# Editing a minibinder against an ASCH domain-containing protein

The target was an ASCH domain-containing protein from Hyphomicrobiales.

Target sequence: MTLPRLALSVRQPWAWAIIHAGKNIENRSWNRRYKSAHGAALDFRGRVCIHASKGMTRHEYAMAIDVFRSAGVVHLAPSPDRLLRGGIIGTVEIIDVVSQSHSPWFFGPKGLLLRDPQPVEFIPCRGELGYFEWHRDDDGVADPPAKWMLPPGARPETASEAADRQWALL

Starting minibinder sequence: NDIDAFDIFEELIQKDLSDVDDDDEFIKKFKKVLKKFLKKVAKSGLKISDDDVENMKNYLKHKFGILKLLEIVDSAVSKFKLKN

Predicted complex (target, then binder):
């Protein structure tokens, strides 16, 4: 099972939506001269890992829930504390770049058209700009939930507890 | 120049704000990112068109949903245009 060499970093919960909720467009502002690890970014086609970046704010999550509702997938959405962040969560194929779309996932100015999402077991790794060559963080774990992400009354997970959770999932 | 203002803006957002998970901290750091962006634009001799401003605001609205950021952009760009 060989994962793609390149990854693309996406904020949660949008990264989750790509892999699990049929989000088939990732919006970017890239122009024809924007370059990444594989040259001109708008020219790249192929399979990439989806890296879930670390940041997600309360307002961003709430807005995403409204978008999920409009797209008919809100019933699938995990609570904020269950969204894995700081690593690879799946793969997807980049098949085209569009400047217009009727998709509820498109707001532009460019849309990376996505196909065939595949979930993978979480792989901690650092995110980078554009398409990047990813490297496993051998000692890493998923970022623990921020305080606002926790259910009412829950305590923050310690680093030891996060490590134990990841070992149990292997 | 082949670089446009919006590419610089998005790059700085991703570079400096990608790990921020608190709305108030996001707004605070965004003000610093916007100042850095305008400094780079001035240094590069680039202009910020009305279309660039609308693209920036649309990006912020749909990526982050924090409408306060739109007011911050309008204020900062207005001041920038008066100085440059």
């Amino acid at each position: 099972m060989t994962l793609p060499r390149l990854a693309l970093s996406v904020r949660q919960p949008w990264a989750w939506a790509i892999i699990h909720a049929g989000k088939n467009i990732e919006n970017r502002s890239w122009n024809r001269r924007y370059k990444s690890a594989h040259g001109a970014a708008l020219d790249f086609r192929g399979r990439v890992c989806i890296h879930a970046s670390k940041g997600m704010t309360r307002h961003e999550y709430a807005m995403a829930i409204d978008v999920f509702r409009s797209a008919g997938v809100v019933h699938l959405a995990p609570s904020p504390d269950r969204l894995l962040r700081g690593g690879i969560i799946g793969t997807v194929e980049i098949i085209d770049v569009v400047s217009q779309s009727h998709s509820p996932w498109f707001f532009g100015p460019k849309g990376l058209l996505l196909r065939d999402p595949q979930p993978v077991e979480f792989i901690p790794c650092r995110g980078e700009l554009g398409y990047f060559e990813w490297h496993r963080d051998d000692d890493g774990v998923a970022d623990p939930p921020a305080k606002w992400m926790l259910p009412p009354g829950a305590r923050p997970e310690t680093a030891s507890e996060a490590a134990d959770r990841q070992w149990a999932l292997l | 120049n082949d670089i446009d203002a919006f590419d610089i803006f998005e790059e700085l957002i991703q570079k400096d704000l990608s790990d921020v998970d608190d709305d108030d901290e996001f707004i605070k750091k965004f003000k610093k990112v916007l100042k850095k962006f305008l400094k780079k634009v001035a240094k590069s001799g680039l202009k910020i068109s009305d279309d660039d401003v609308e693209n920036m605001k649309n990006y912020l609205k749909h990526k982050f949903g924090i409408l306060k950021l739109l007011e911050i952009v309008d204020s900062a760009v207005s001041k920038f245009k008066l100085k440059n």

Every structure here was computed rather than measured, as was each verdict on whether an edit strengthened, weakened or preserved binding.

## 1. D7→E

D7→E made no predicted difference to complex formation. In the binder's first helix, D7 had touched and hydrogen-bonded to target N31. The longer glutamate kept the bond and rested against target Y34, apparently an even trade. The starting design remained the template.

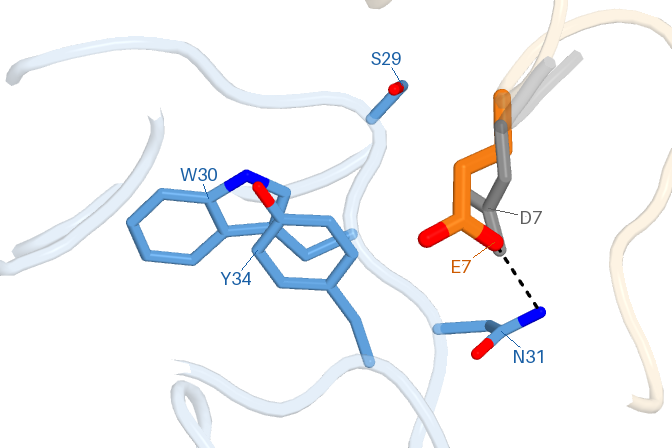
D7→E near target S29, W30, N31 and Y34, with the old side chain in gray, the new one in orange and target residues in blue. Only one of the repeated predictions is pictured each time, with dashes for its possible hydrogen bonds; only those that persist from model to model count as bonds in the text.

## 2. D19→N and H62→L

The variant with D19→N and H62→L seemed, by prediction, to bind far less strongly than the template. Binder D19, in a loop, had lain against target K54, and H62, in the third helix, against target F107. No reliable bound structure emerged. Losing a negative charge beside a lysine or a ring beside a phenylalanine could each have mattered, and both edits were dropped.

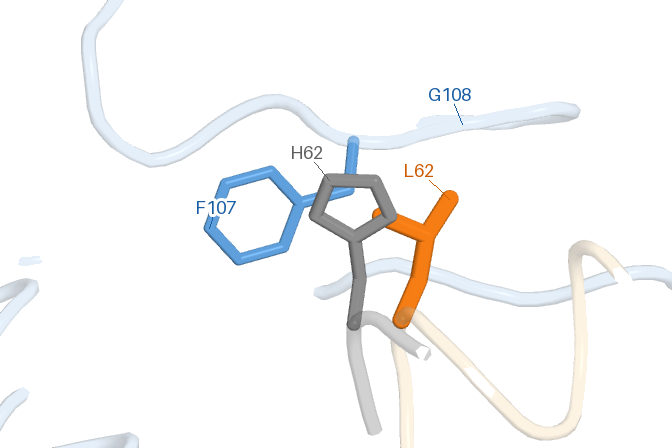
H62→L with target F107 and G108.

## 3. V20→F and Y59→W

Together, V20→F and Y59→W were predicted to hurt binding severely. Binder V20 had hydrogen-bonded through its loop backbone to target R11, while Y59, in the third helix, only grazed target F107. The variant could not be placed on the target with confidence. Either larger side chain may have disturbed the binder's own shape, and neither was kept.

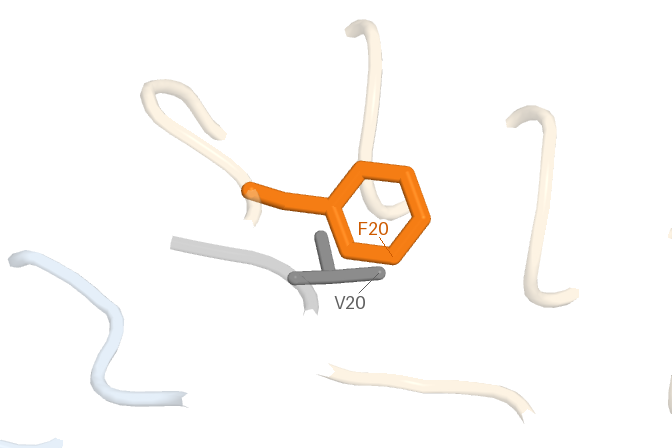
V20→F, with no target residue near enough to be drawn.

## 4. H62→R

With H62→R in place, the target was predicted to be engaged far worse than by the template. No dependable complex remained to inspect, but this single edit showed that binder position 62 was sensitive. The compact histidine ring probably suited target F107 better than a long, charged arginine did. It also made H62→L a plausible suspect in design 2.

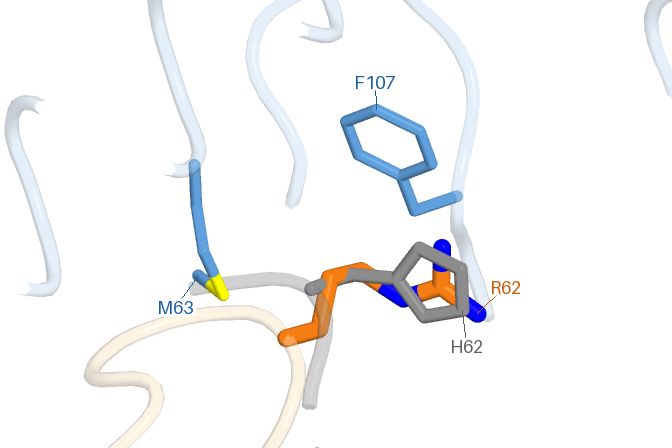
H62→R with target M63 and F107.

## 5. E10→L and D21→A

E10→L with D21→A brought a large predicted loss in complex formation and left the binding position uncertain. From the first helix, binder E10 had hydrogen-bonded to both the side chain and backbone of target S29, which a leucine side chain cannot do. Binder D21 had bonded to target W148 through its loop backbone, which alanine could still do in principle. That cast more suspicion on E10→L, although the pair, now discarded, did not separate the two.

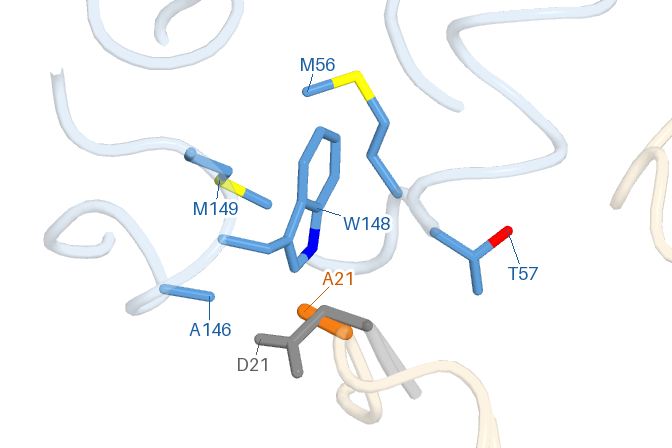
D21→A with target M56, T57, A146, W148 and M149.

## 6. H62→F and F64→I

The variant with H62→F and F64→I appeared in the prediction to bind less strongly than the template. In the binder's third helix, F62 kept the contact with target F107. I64 gave up the contact that F64 had made with target R11 and formed a backbone-to-backbone hydrogen bond with target E60. Binder N55 reached target P109, while binder N58 lost its bond to the F107 backbone.

An aromatic ring can lie favorably against arginine, so removing F64 may have been costly, though H62→F could also have contributed. The template stayed as it was.

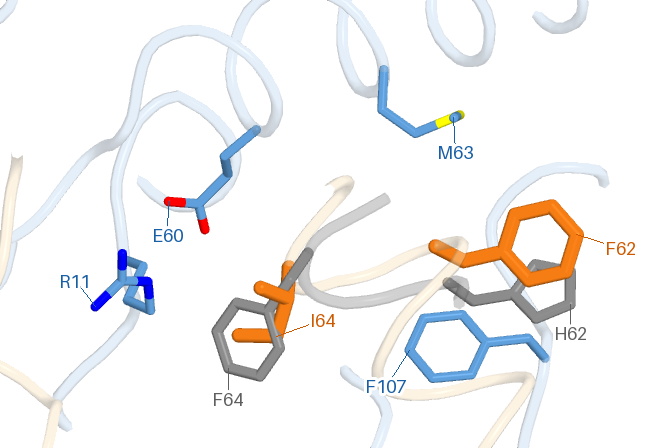
F64→I and H62→F with target R11, E60, M63 and F107.

## 7. I66→N

The I66→N edit was predicted to help binding. In the loop after the binder's third helix, both residues lay against target H59. A small polar amide may suit that histidine's surroundings better than a greasy side chain. The contacts alone did not explain the gain, since binder E11 lost touch with target L129 and binder N58 lost its bond to the target F107 backbone. This design became the template.

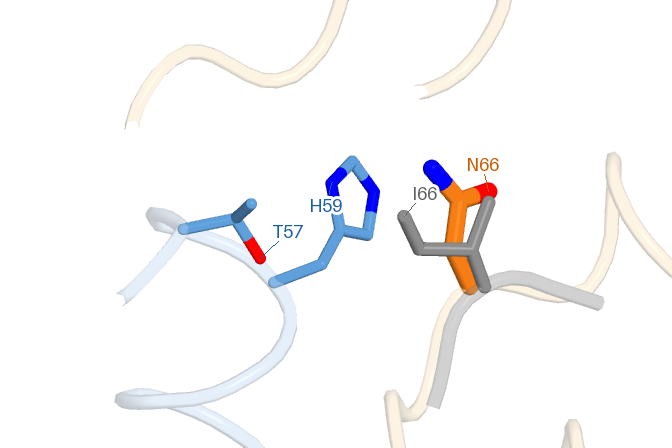
I66→N with target T57 and H59.

## 8. F26→Y

With F26→Y in place, predicted engagement of the target was far worse than the template's. The ring, in the binder's second helix, still met target T57. Binder F64 gained contact with target E60, while binder K63 came away from target F107. These modest shifts hardly accounted for so large a loss. The added hydroxyl may have lacked room or a hydrogen-bonding partner, and phenylalanine was retained.

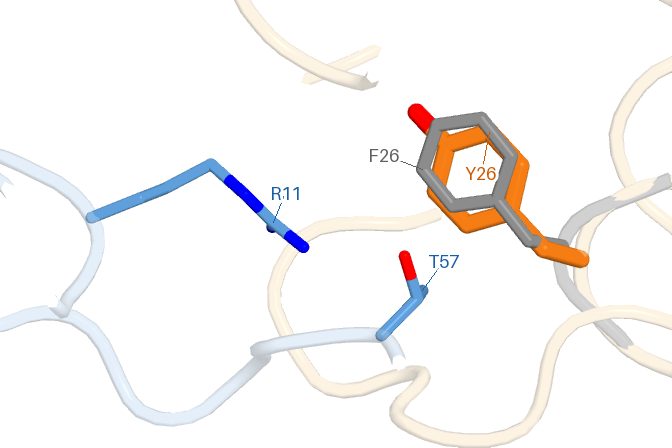
F26→Y with target R11 and T57.

## 9. I8→A

I8→A had essentially no predicted consequence for complex formation. Binder I8, in the first helix, had only brushed target Y34, and alanine made no lasting target contact. Neighboring D7 also stopped resting against target N31. These contacts apparently contributed little, and the template kept I8.

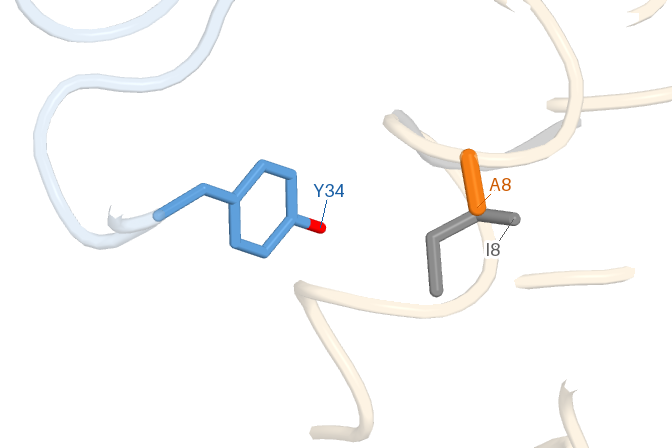
I8→A with target Y34.

## 10. D21→T

The D21→T variant seemed, as modelled, to bind more strongly than the template. This binder loop position kept its backbone hydrogen bond to target W148 and exchanged contact with target A146 for M149. Threonine, uncharged and bearing a methyl group, plausibly suited the methionine better than aspartate did.

Next door, binder V20 traded its bond to target R11 for a backbone-to-backbone bond with target M56. Binder E11 regained target L129, while binder D7 lost its close fit against target N31. The design, carrying N66 and T21, became the template.

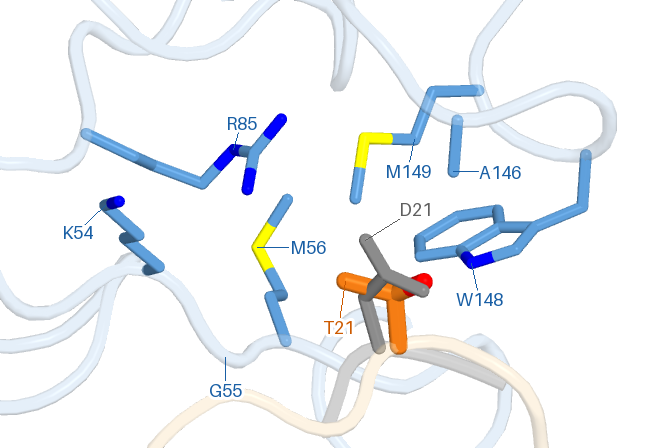
D21→T with target K54, G55, M56, R85, A146, W148 and M149.

## 11. F6→L and D22→P

Combining F6→L with D22→P was predicted to hurt binding badly, and no trustworthy complex was obtained. Binder F6, in the first helix, had rested against target S29 and P109, whereas D22 had scarcely reached target T57. Leucine offers less surface than phenylalanine, and proline could have distorted the loop leading into the second helix. The pair was dropped without either being isolated.

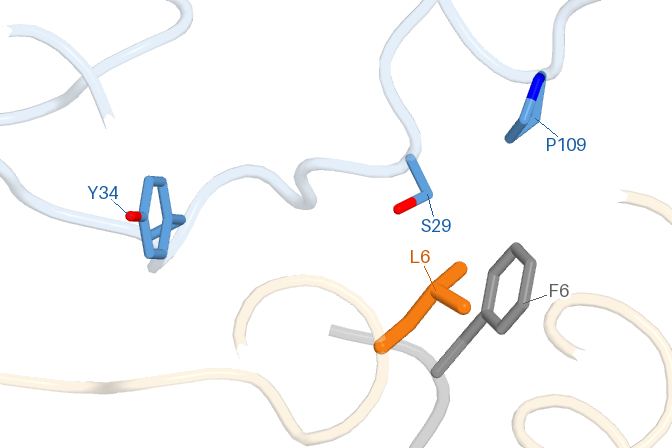
F6→L with target S29, Y34 and P109.

## 12. D23→L

With D23→L in place, the target was predicted to be engaged far worse, with no convincing bound arrangement. In the template's second helix, D23 hydrogen-bonded to target T57 and H59 and also lay against the histidine. Leucine has a similar branched shape but no polar tip, so those bonds were probably important. Aspartate stayed.

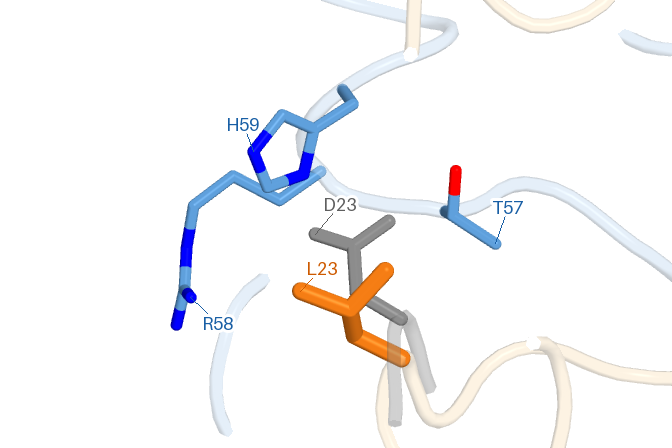
D23→L with target T57, R58 and H59.

## 13. D7→N and D22→R

D7→N with D22→R left predicted complex formation about the same. In this template, binder D7 touched and hydrogen-bonded to target H38, and asparagine bonded to target S29 and N31 instead. Binder R22, like the aspartate before it, stayed at the fringe of target T57. Neither position seemed to need its negative charge, and neither edit was carried forward.

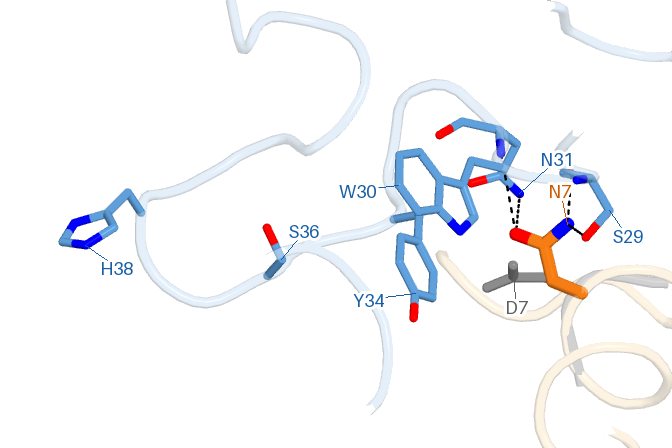
D7→N with target S29, W30, N31, Y34, S36 and H38.

## 14. F64→Y

The F64→Y variant appeared to bind about as strongly as the template in the prediction. Binder Y64 kept a ring against target R11 but lacked the backbone bond to target E60 that F64 made in this template. Binder Y59 gained contacts with target F107 and P109. The result fitted a preference for an aromatic residue at position 64, and F64 was retained.

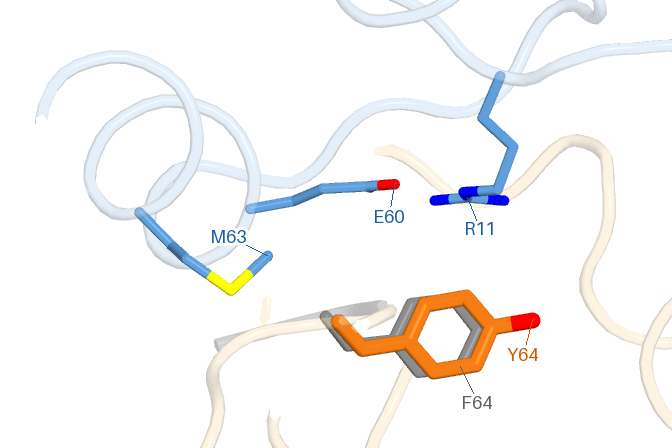
F64→Y with target R11, E60 and M63.

## 15. A5→D

The A5→D edit was predicted to be neutral for binding. Although it sat in the binder's first helix, neither residue made sustained contact with the target. The new charge presumably faced solvent, and the template was unchanged.

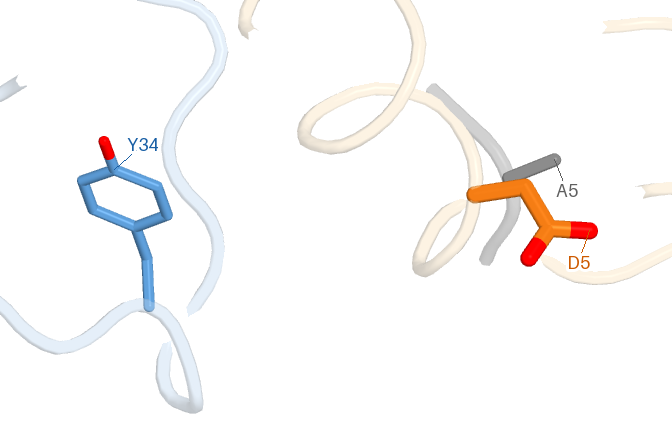
A5→D with target Y34.

## 16. D19→R and K61→Y

With D19→R and K61→Y in place, the target was predicted to be engaged about as well as by the template. Binder R19 still lay against target K54, now bringing like charges together. In the third helix, Y61 settled against target M63, which lysine had only skimmed. Binder S18 lost its backbone bond to target R11. Gains and losses may have cancelled, but an acid at position 19 did not appear essential. Neither edit was adopted.

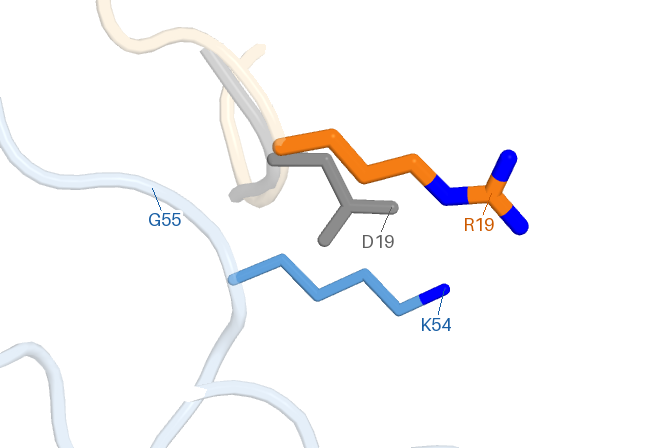
D19→R with target K54 and G55.

## 17. I3→E and T21→M

I3→E with T21→M produced a predicted loss in complex formation. Near the binder's N terminus, I3 had made a backbone hydrogen bond to target Y34, whereas glutamate only grazed target N31. Binder M21 preserved the interactions with target W148 and M149 and added A146, and binder D7 regained contact with target N31. Either the lost bond or the bulk of methionine might explain the decline, and both edits were set aside.

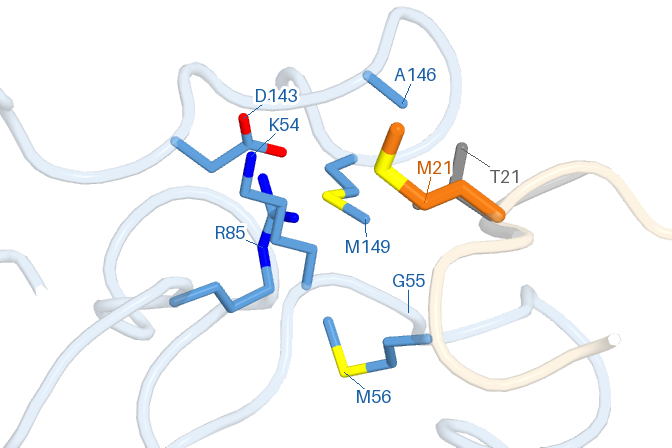
T21→M with target K54, G55, M56, R85, D143, A146 and M149.

## 18. F6→L and D7→F

The variant with F6→L and D7→F seemed, by prediction, to bind more strongly than the template. Binder L6 maintained the contacts with target S29 and P109. F7 abandoned aspartate's interactions with target H38 and lay against target W30 and Y34, while binder T21 gained contact with target G55.

A ring meeting this aromatic patch was an attractive explanation, since the polar replacements at position 7 had brought no gain, but neither edit was tested alone. Leucine's acceptability here also pointed toward D22→P as the trouble in design 11. Both edits were kept.

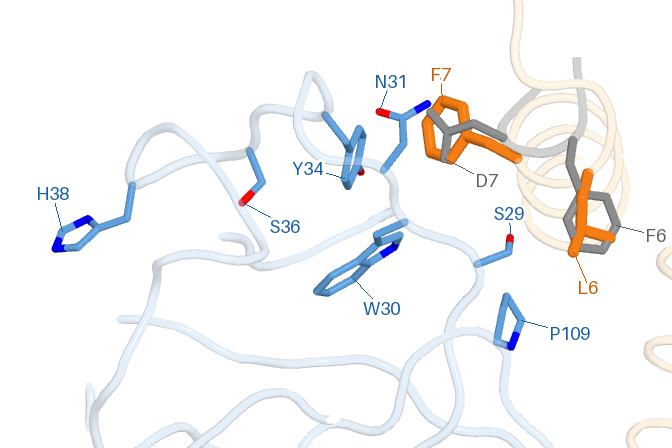
D7→F and F6→L with target S29, W30, N31, Y34, S36, H38 and P109.

## What this target wants from a binder

Design 18 was the best overall, carrying F6→L, D7→F, D21→T and I66→N. Its interface was modelled with confidence, and its predicted binding was far better than the starting design's.

Final sequence: NDIDALFIFEELIQKDLSDVTDDDEFIKKFKKVLKKFLKKVAKSGLKISDDDVENMKNYLKHKFGNLKLLEIVDSAVSKFKLKN

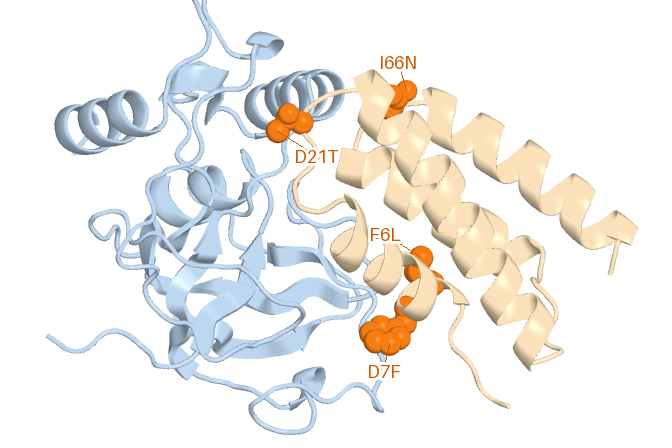
The whole final complex, with the target in pale blue, the binder in pale orange and side chains that differ from the start as orange spheres.

In the binder's first helix, the predictions favored L6 against target S29 and P109 together with an aromatic F7 against target W30 and Y34. They also supported keeping E10 as a hydrogen-bonding partner for target S29. The stretch from binder L17 to T21 held target R11, G55, M56 and W148 through backbone hydrogen bonds, with a small, uncharged threonine favored beside target M149.

Around target T57 and H59, the predictions favored a hydrogen-bonding aspartate at binder position 23, phenylalanine at 26 and a small polar asparagine at 66. In the third helix, they supported histidine at 62 against target F107 and an aromatic ring at 64 against target R11. Binder K63 formed a salt bridge with target E26 but was never varied.

The clearest things to avoid, by prediction, were leucine at binder position 23, tyrosine at 26 and arginine at 62, each very damaging on its own. Leucine at 10 or 62, proline at 22 and larger residues at 20 or 59 were suspect, but were tried only in pairs. Positions 5 and 8 tolerated the edits made there and gained nothing from them.